Biochemist: The target is a bacterial DUF2384 domain-containing protein: MTFAQKKASISFLQGLRENGIISPRLFAEQFRVDLETLADLAHVPPEAISHVPESELLQDYMRNAASVISTLLESSDLDIERAITWFRHAPLIELGGATAEHYVSQGKTASVHGYVLTLAAGATG

The starting binder is a nanobody, numbered sequentially rather than by an antibody scheme: EVQLVESGGGLVQPGGSLTLSCAASGSTIGIIIMAWYRQAPGKKRELVAGITIDGFTKYMDSVKGRFTISRDNAKNSVYLQMNSLRAEDTAVYYCAAEVVYGFDFTDYWGQGTLVTVSS

In silico complex, binder last:
């Protein structure tokens, strides 16, 4: 991990926060999802986004998703745009072919982290 | 490896219509975007339309309302319906696919199909 990778990771994480929590609006903008989709991924009703942005379920999903992006930025040559695209769209074949977004929503964040670190350890090309 | 084969180009009168098709084959599981580009003689290659695996579309301004991109994920195919064709649409049209494997993002290109709009 380089200084630039660490700085990009820190900057990304700081850009999601507002008033001491992860902002659902800033998160949704950065991850390019609408708020209804964010609510579905976090397993909260859509009205919770505006009424209870600090809810534990919503914050847990956003924190877990952001931690995967942080790991990608610190352990690979992906820039933020490619890391977000990877998170949302890349099929994780060895995990069953769904996306990191899907697995994090299902509570399998640790498996996604392990997969990312395995790719980073073997990524020479 | 991904191979892209375009079809549907040809000669058409102004105001006419054509449908371009592109079929992807090979290691297609990692295709996340398919798109059409075009290049007229002496011009830079430009994005005409793109579509993501989840169906989000983007169009260049000059073709909005006239061209429609669609895809059939089961056939790994993308289509460009071109209506109300104009002389300035004359170009070689290229199919492109963006593929992700591990951390590698790779673009693949077809050979191109010529569209000529002329009286």
């Amino acid at each position: 991990m380089t200084f630039a990778q660490k700085k990009a990771s820190i900057s990304f994480l700081q850009g999601l926060r507002e008033n001491g929590i992860i902002s659902p609006r800033l998160f949704a903008e950065q991850f390019r999802v609408d708020l209804e989709t964010l609510a579905d991924l976090a397993h909260v009703p859509p009205e919770a986004i505006s009424h209870v942005p600090e809810s534990e379920l919503l914050q847990d999903y956003m924190r877990n998703a952001a931690s995967v992006i942080s790991t990608l930025l610190e352990s690979s040559d992906l820039d933020i745009e490619r890391a977000i695209t990877w998170f949302r769209h890349a099929p994780l074949i060895e995990l069953g072919g769904a996306t990191a977004e899907h697995y994090v929503s299902q509570g399998k964040t640790a498996s996604v982290h392990g997969y990312v670190l395995t790719l980073a350890a073997g990524a020479t090309g | 490896e991904v191979q892209l084969v375009e079809s549907g180009g040809g000669l058409v009168q102004p105001g006419g219509s054509l449908t371009l098709s592109c079929a992807a084959s090979g290691s297609t599981i990692g295709i996340i975007i398919m798109a059409w580009y075009r290049q007229a003689p002496g011009k830079k290659r430009e994005l005409v339309a793109g579509i993501t695996i989840d169906g989000f579309t983007k169009y260049m301004d000059s073709v909005k309302g006239r061209f429609t991109i669609s895809r059939d994920n089961a056939k790994n195919s993308v289509y460009l319906q071109m209506n109300s064709l104009r002389a300035e649409d004359t170009a070689v049209y290229y199919c492109a696919a963006e593929v992700v494997y591990g951390f590698d993002f790779t673009d693949y290109w077809g050979q191109g199909t010529l569209v000529t709009v002329s009286s």

Where do they meet?

Structural biologist: On a largely helical site. From the binder's CDR3, F103 lies against target L72, S76, L78, W86, V116, L119 and A120, and F105 against target L78, R82 and W86. Binder V100 touches target A90, the G102 backbone hydrogen-bonds to target W86, and E98 forms a salt bridge with target R82. In CDR1, I29 meets target I93, while I32 joins D54 of CDR2 at target H89. All structures and binding outcomes here come from computation, not measurement.

Biochemist: Call the best design so far the template. Tell me whether F105L leaves binding better or worse.

Structural biologist: Far worse, by prediction. The phenylalanine ring rests on target L78, R82 and W86, but with leucine the binder has no reliable placement. A smaller, branched side chain may not replace that broad, flat surface.

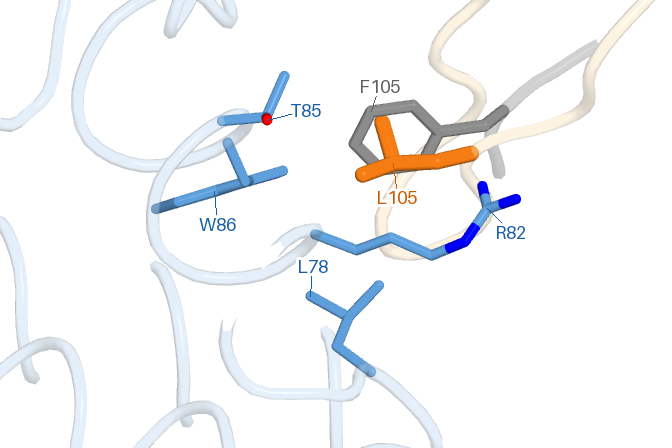
F105L, with the old side chain gray, the new one orange, and target L78, R82, T85 and W86 blue. Dashes in these pictures mark polar contacts in a single prediction; the description keeps to bonds found in a majority of the models.

Biochemist: Compare V100W with the template: which binds more tightly?

Structural biologist: The template, by a wide predicted margin. Valine sits against target A90, whereas the tryptophan variant finds no convincing fit. Its indole is probably too bulky there.

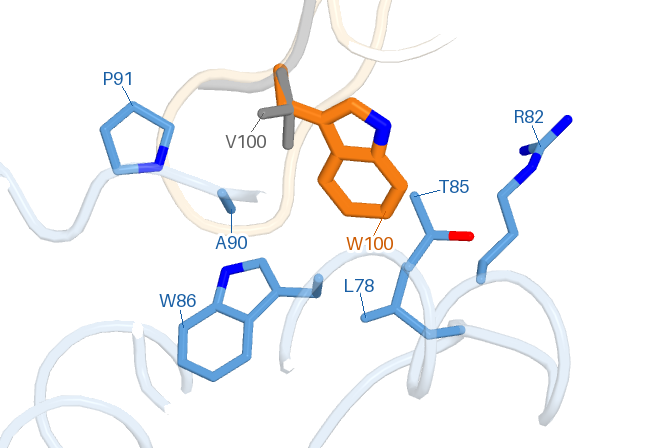
V100W beside target residues including W86, A90 and P91.

Biochemist: If we swap in I32V+F103L, does the binder hold on any differently?

Structural biologist: Yes, it is predicted to hold on better, and this becomes the template. V32 keeps target H89 and adds T85. L103 retains target W86, L119 and A120 but gives up L72, S76, L78 and V116. Smaller hydrophobic groups may settle more comfortably, though this step cannot separate the two mutations.

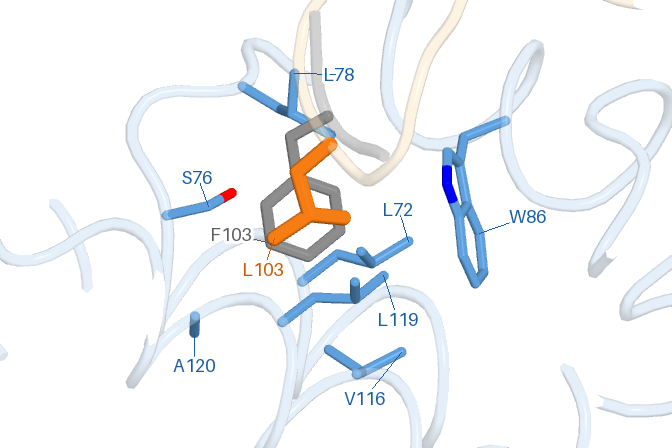
F103L among target L72, S76, L78, W86, V116, L119 and A120.

Biochemist: Does L103Q weaken binding?

Structural biologist: Yes, modelled binding falls sharply. Glutamine keeps target L119 and reaches L72, but loses W86 and A120. A polar amide gives up hydrogen bonds to water when buried, and this greasy patch probably offers little in return. Leucine stays.

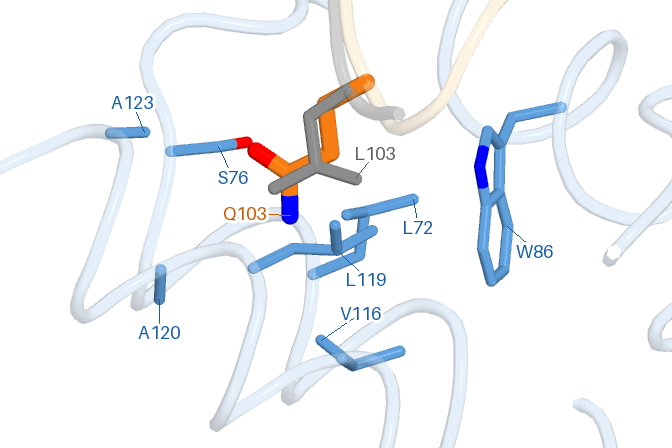
L103Q with target residues including L72, W86, L119 and A120.

Biochemist: Relative to the template, is D54S+V100I tighter or looser?

Structural biologist: Looser, in the prediction. In the template, D54 makes a salt bridge with target R88 and leans on H89; serine only grazes H89. I100 adds target W86 to its A90 contact, yet binder V32 loses target T85 and binder F56 loses target R32. Either mutation could be shifting the binder, and neither is kept.

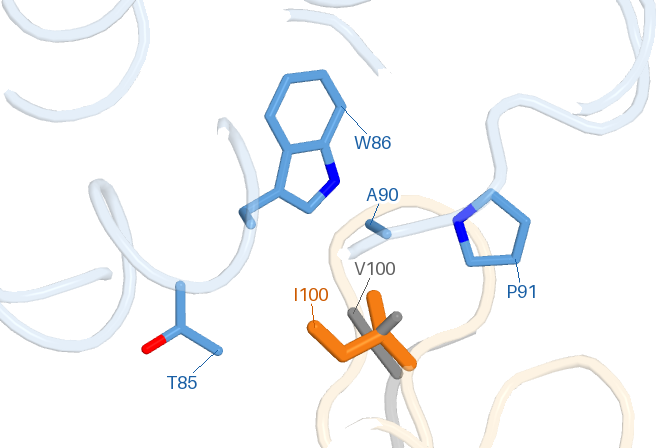
V100I near target T85, W86, A90 and P91.

Biochemist: Does V100L+L103Y leave binding better or worse?

Structural biologist: Much worse, as computed. V100 normally meets target A90, and L103 target W86, L119 and A120, but the variant's placement is too uncertain to assign contacts. Altered branching at 100 or a larger, hydroxyl-bearing ring at 103 could be responsible.

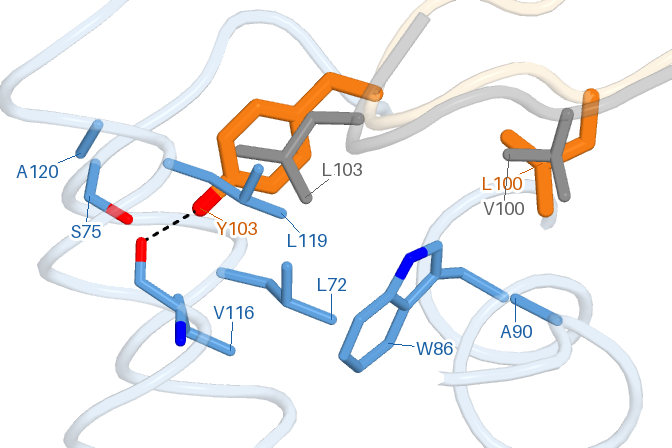
V100L+L103Y with target residues including W86, A90, L119 and A120.

Biochemist: Which binds more tightly, V32G+I53L or the template?

Structural biologist: The template is expected to, by far. Its V32 touches target T85 and H89, and its I53 also touches H89; the variant yields no trustworthy complex. Glycine removes a side chain and frees the backbone, while leucine reshapes the surface offered to H89. Either might undo the fit.

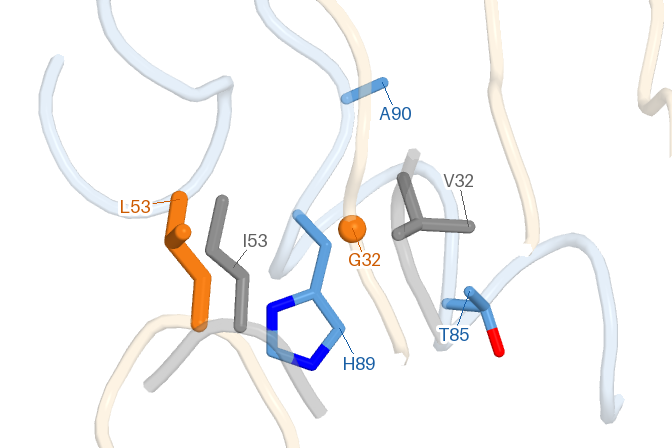
V32G+I53L beside target T85, H89 and A90.

Biochemist: With V32I+D54M swapped in, does the hold change?

Structural biologist: Yes, it loses much of its predicted hold. I32 touches target T85 and H89 just as valine does. M54 still meets target H89 but has no charge to pair with R88, and binder F56 comes away from target R32. The visible losses are in CDR2, although the extra bulk at 32 may contribute. The template stands.

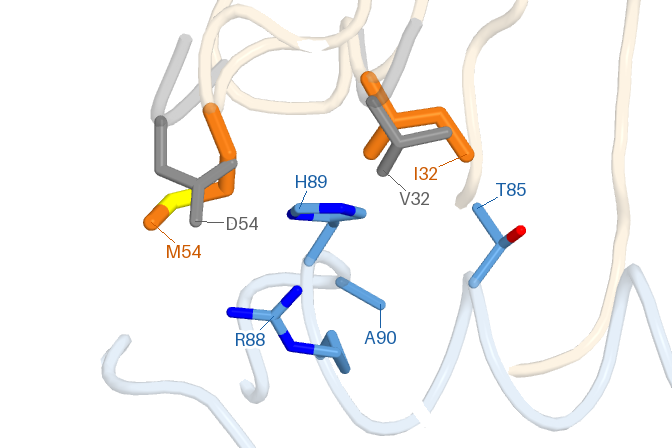
V32I+D54M with target T85, R88, H89 and A90.

Biochemist: Does Y101R weaken binding?

Structural biologist: No, it strengthens predicted binding, so R101 joins the template. Neither tyrosine nor arginine makes a consistent target contact from this CDR3 position, so the contacts don't explain the gain.

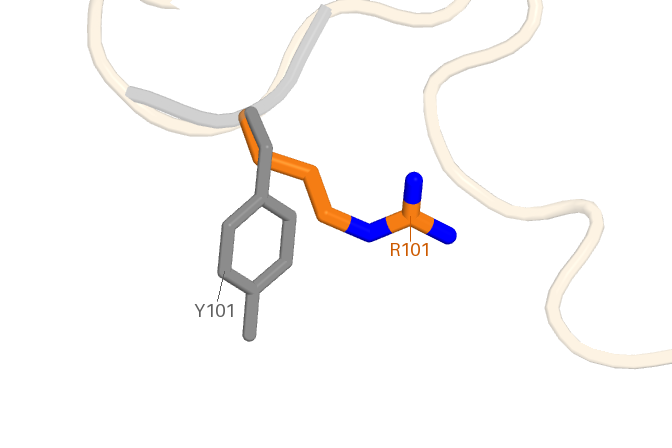
Y101R, with no target residue near enough to draw.

Biochemist: Against that template, is V32L+F105I a tighter or looser binder?

Structural biologist: Far looser, as modelled, with no dependable binding arrangement. V32 in the template meets target T85 and H89, while F105 spans target L78, R82, T85 and W86. Losing the ring is a plausible cause, given F105L, but the longer side chain at 32 could also interfere.

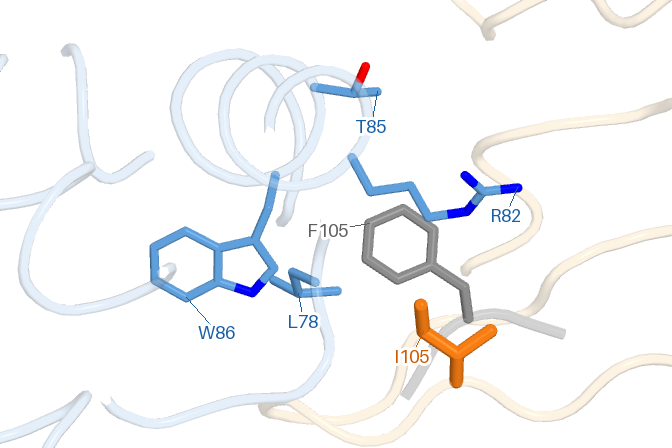
F105I against target L78, R82, T85 and W86.

Biochemist: Tell me whether F56Y+F105D makes binding better or worse.

Structural biologist: The prediction is far worse, and the binder cannot be placed with confidence. F56 only brushes target R32 in the template, whereas F105 covers the patch around target L78 and W86. I suspect the short, charged aspartate, even with target R82 nearby, though this pair doesn't isolate it.

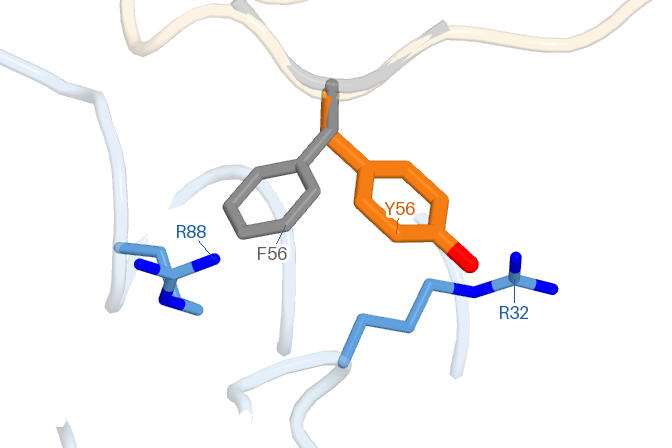
F56Y near target R32 and R88, with the variant overlaid on the template's pose.

Biochemist: Compare D54T+F56Y with the template: which is tighter?

Structural biologist: Neither; their predicted binding looks equivalent, so the template stays. T54 keeps target H89 but loses the R88 salt bridge, while Y56 rests more fully on target R32. Either the bridge is dispensable or tyrosine compensates. Tolerance of Y56 here also points toward F105D as the trouble in the previous step.

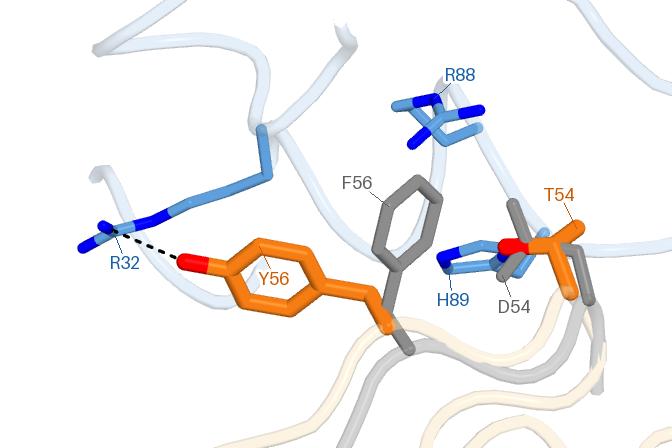
D54T+F56Y beside target R32, R88 and H89.

Biochemist: If we swap in I53K+T57A, does it hold on differently?

Structural biologist: Yes, its computed hold improves, and both mutations carry forward. Where I53 simply rests against target H89, K53 hydrogen-bonds to that residue's backbone. Lysine's long, flexible chain ends in a donor well suited to a carbonyl oxygen. Binder position 57 has no persistent target contact before or after, so the new bond is an appealing explanation, but alanine might help indirectly.

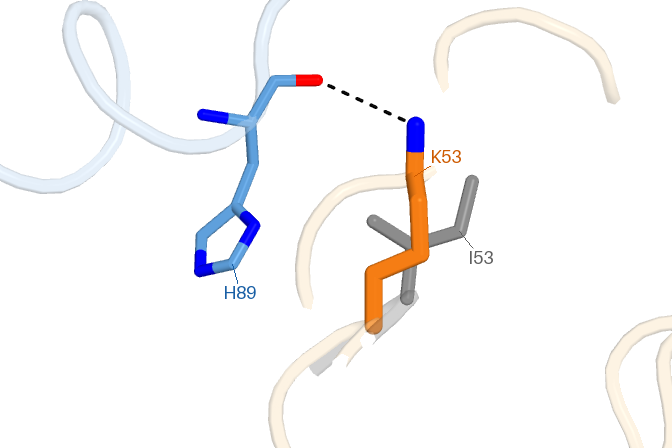
I53K next to target H89.

Biochemist: Does F105E weaken binding?

Structural biologist: Yes, severely, according to the prediction. The ring's contacts with target L78, R82, T85 and W86 give way to an uncertain placement. Glutamate could in principle pair with that arginine, but opposite charge seems a poor substitute for aromatic packing.

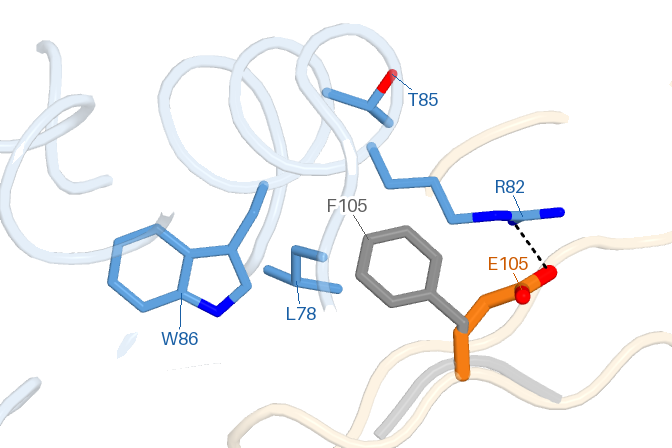
F105E with target L78, R82, T85 and W86.

Biochemist: Is L103Y+F105L tighter or looser than the template?

Structural biologist: Much looser in the model, with no credible docked arrangement. L103 and F105 both touch target W86, with L103 extending to target L119 and A120, and F105 to L78, R82 and T85. F105L alone is already damaging in the starting design, so tyrosine's share remains unclear.

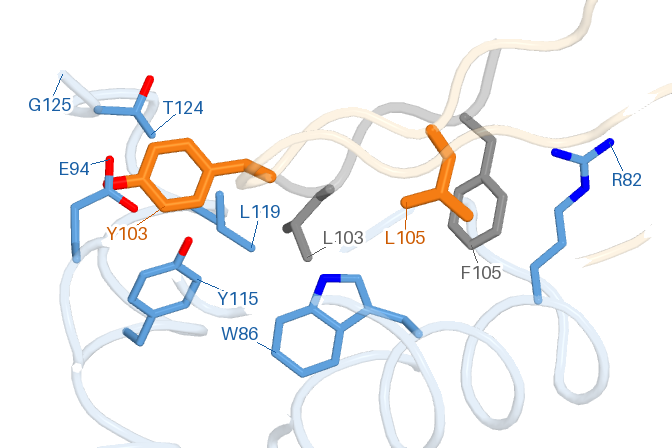
L103Y+F105L with target residues including R82, W86, Y115 and L119.

Biochemist: Does G30Y+G102V leave binding better or worse?

Structural biologist: Worse, as predicted. In CDR1, G30 hardly reaches target P91, while Y30 lies against P91 and I93. V102 keeps the backbone hydrogen bond to target W86 and adds L119. Elsewhere, though, L103 trades target A120 for L72, D54 loses target H89, and F105 loses target W86. Adding side chains at these glycines may displace existing contacts.

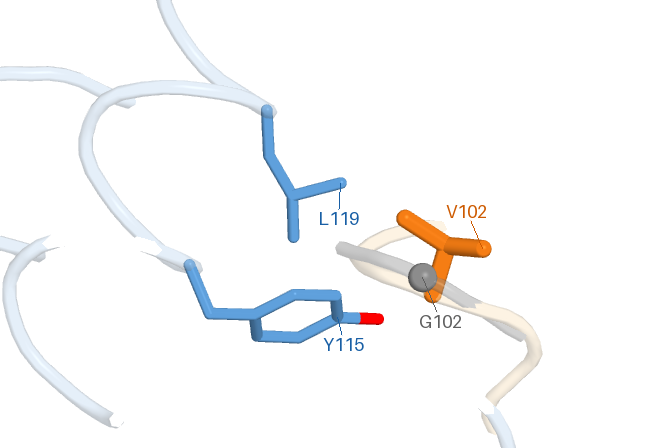
G102V near target Y115 and L119.

Biochemist: Which design comes out best overall?

Structural biologist: The one carrying I32V+I53K+T57A+Y101R+F103L. It is predicted to bind far better than the start, with moderate confidence in its modelled interface.

Its sequence is: EVQLVESGGGLVQPGGSLTLSCAASGSTIGIVIMAWYRQAPGKKRELVAGITKDGFAKYMDSVKGRFTISRDNAKNSVYLQMNSLRAEDTAVYYCAAEVVRGLDFTDYWGQGTLVTVSS

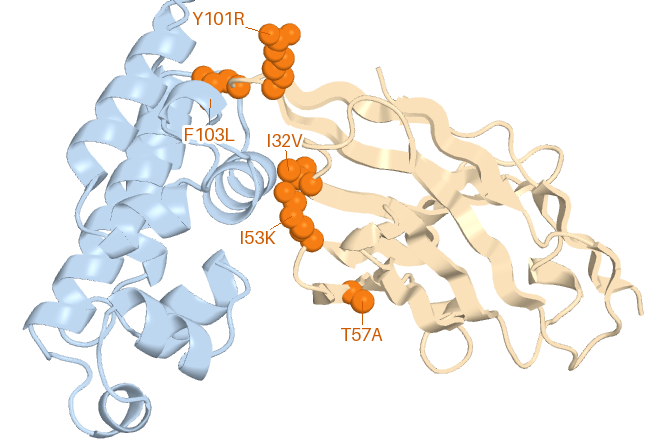
The whole final complex, with the target pale blue, the binder pale orange, and side chains that differ from the start as orange spheres.

Biochemist: So what does this target want from a binder?

Structural biologist: The predictions favor hydrophobic CDR3 packing around target W86. That means phenylalanine at binder position 105, where every variant replacing it fares far worse, leucine at 103, and a compact valine at 100 against target A90. The best design also keeps the G102 backbone bond to target W86 and the E98 salt bridge to target R82, though E98 is never varied. Arginine is preferred at 101, for no evident contact reason.

Around target H89, they favor binder V32 and a hydrogen-bonding K53, each supported only alongside another mutation. D54 pairs with target R88, although T54 together with Y56 does about as well.

They argue against aliphatic or acidic replacements at 105, glutamine at 103 and tryptophan at 100. On the weaker evidence of paired mutations, they also discourage tyrosine at 103, leucine or isoleucine at 100, and filling in both glycines at 30 and 102.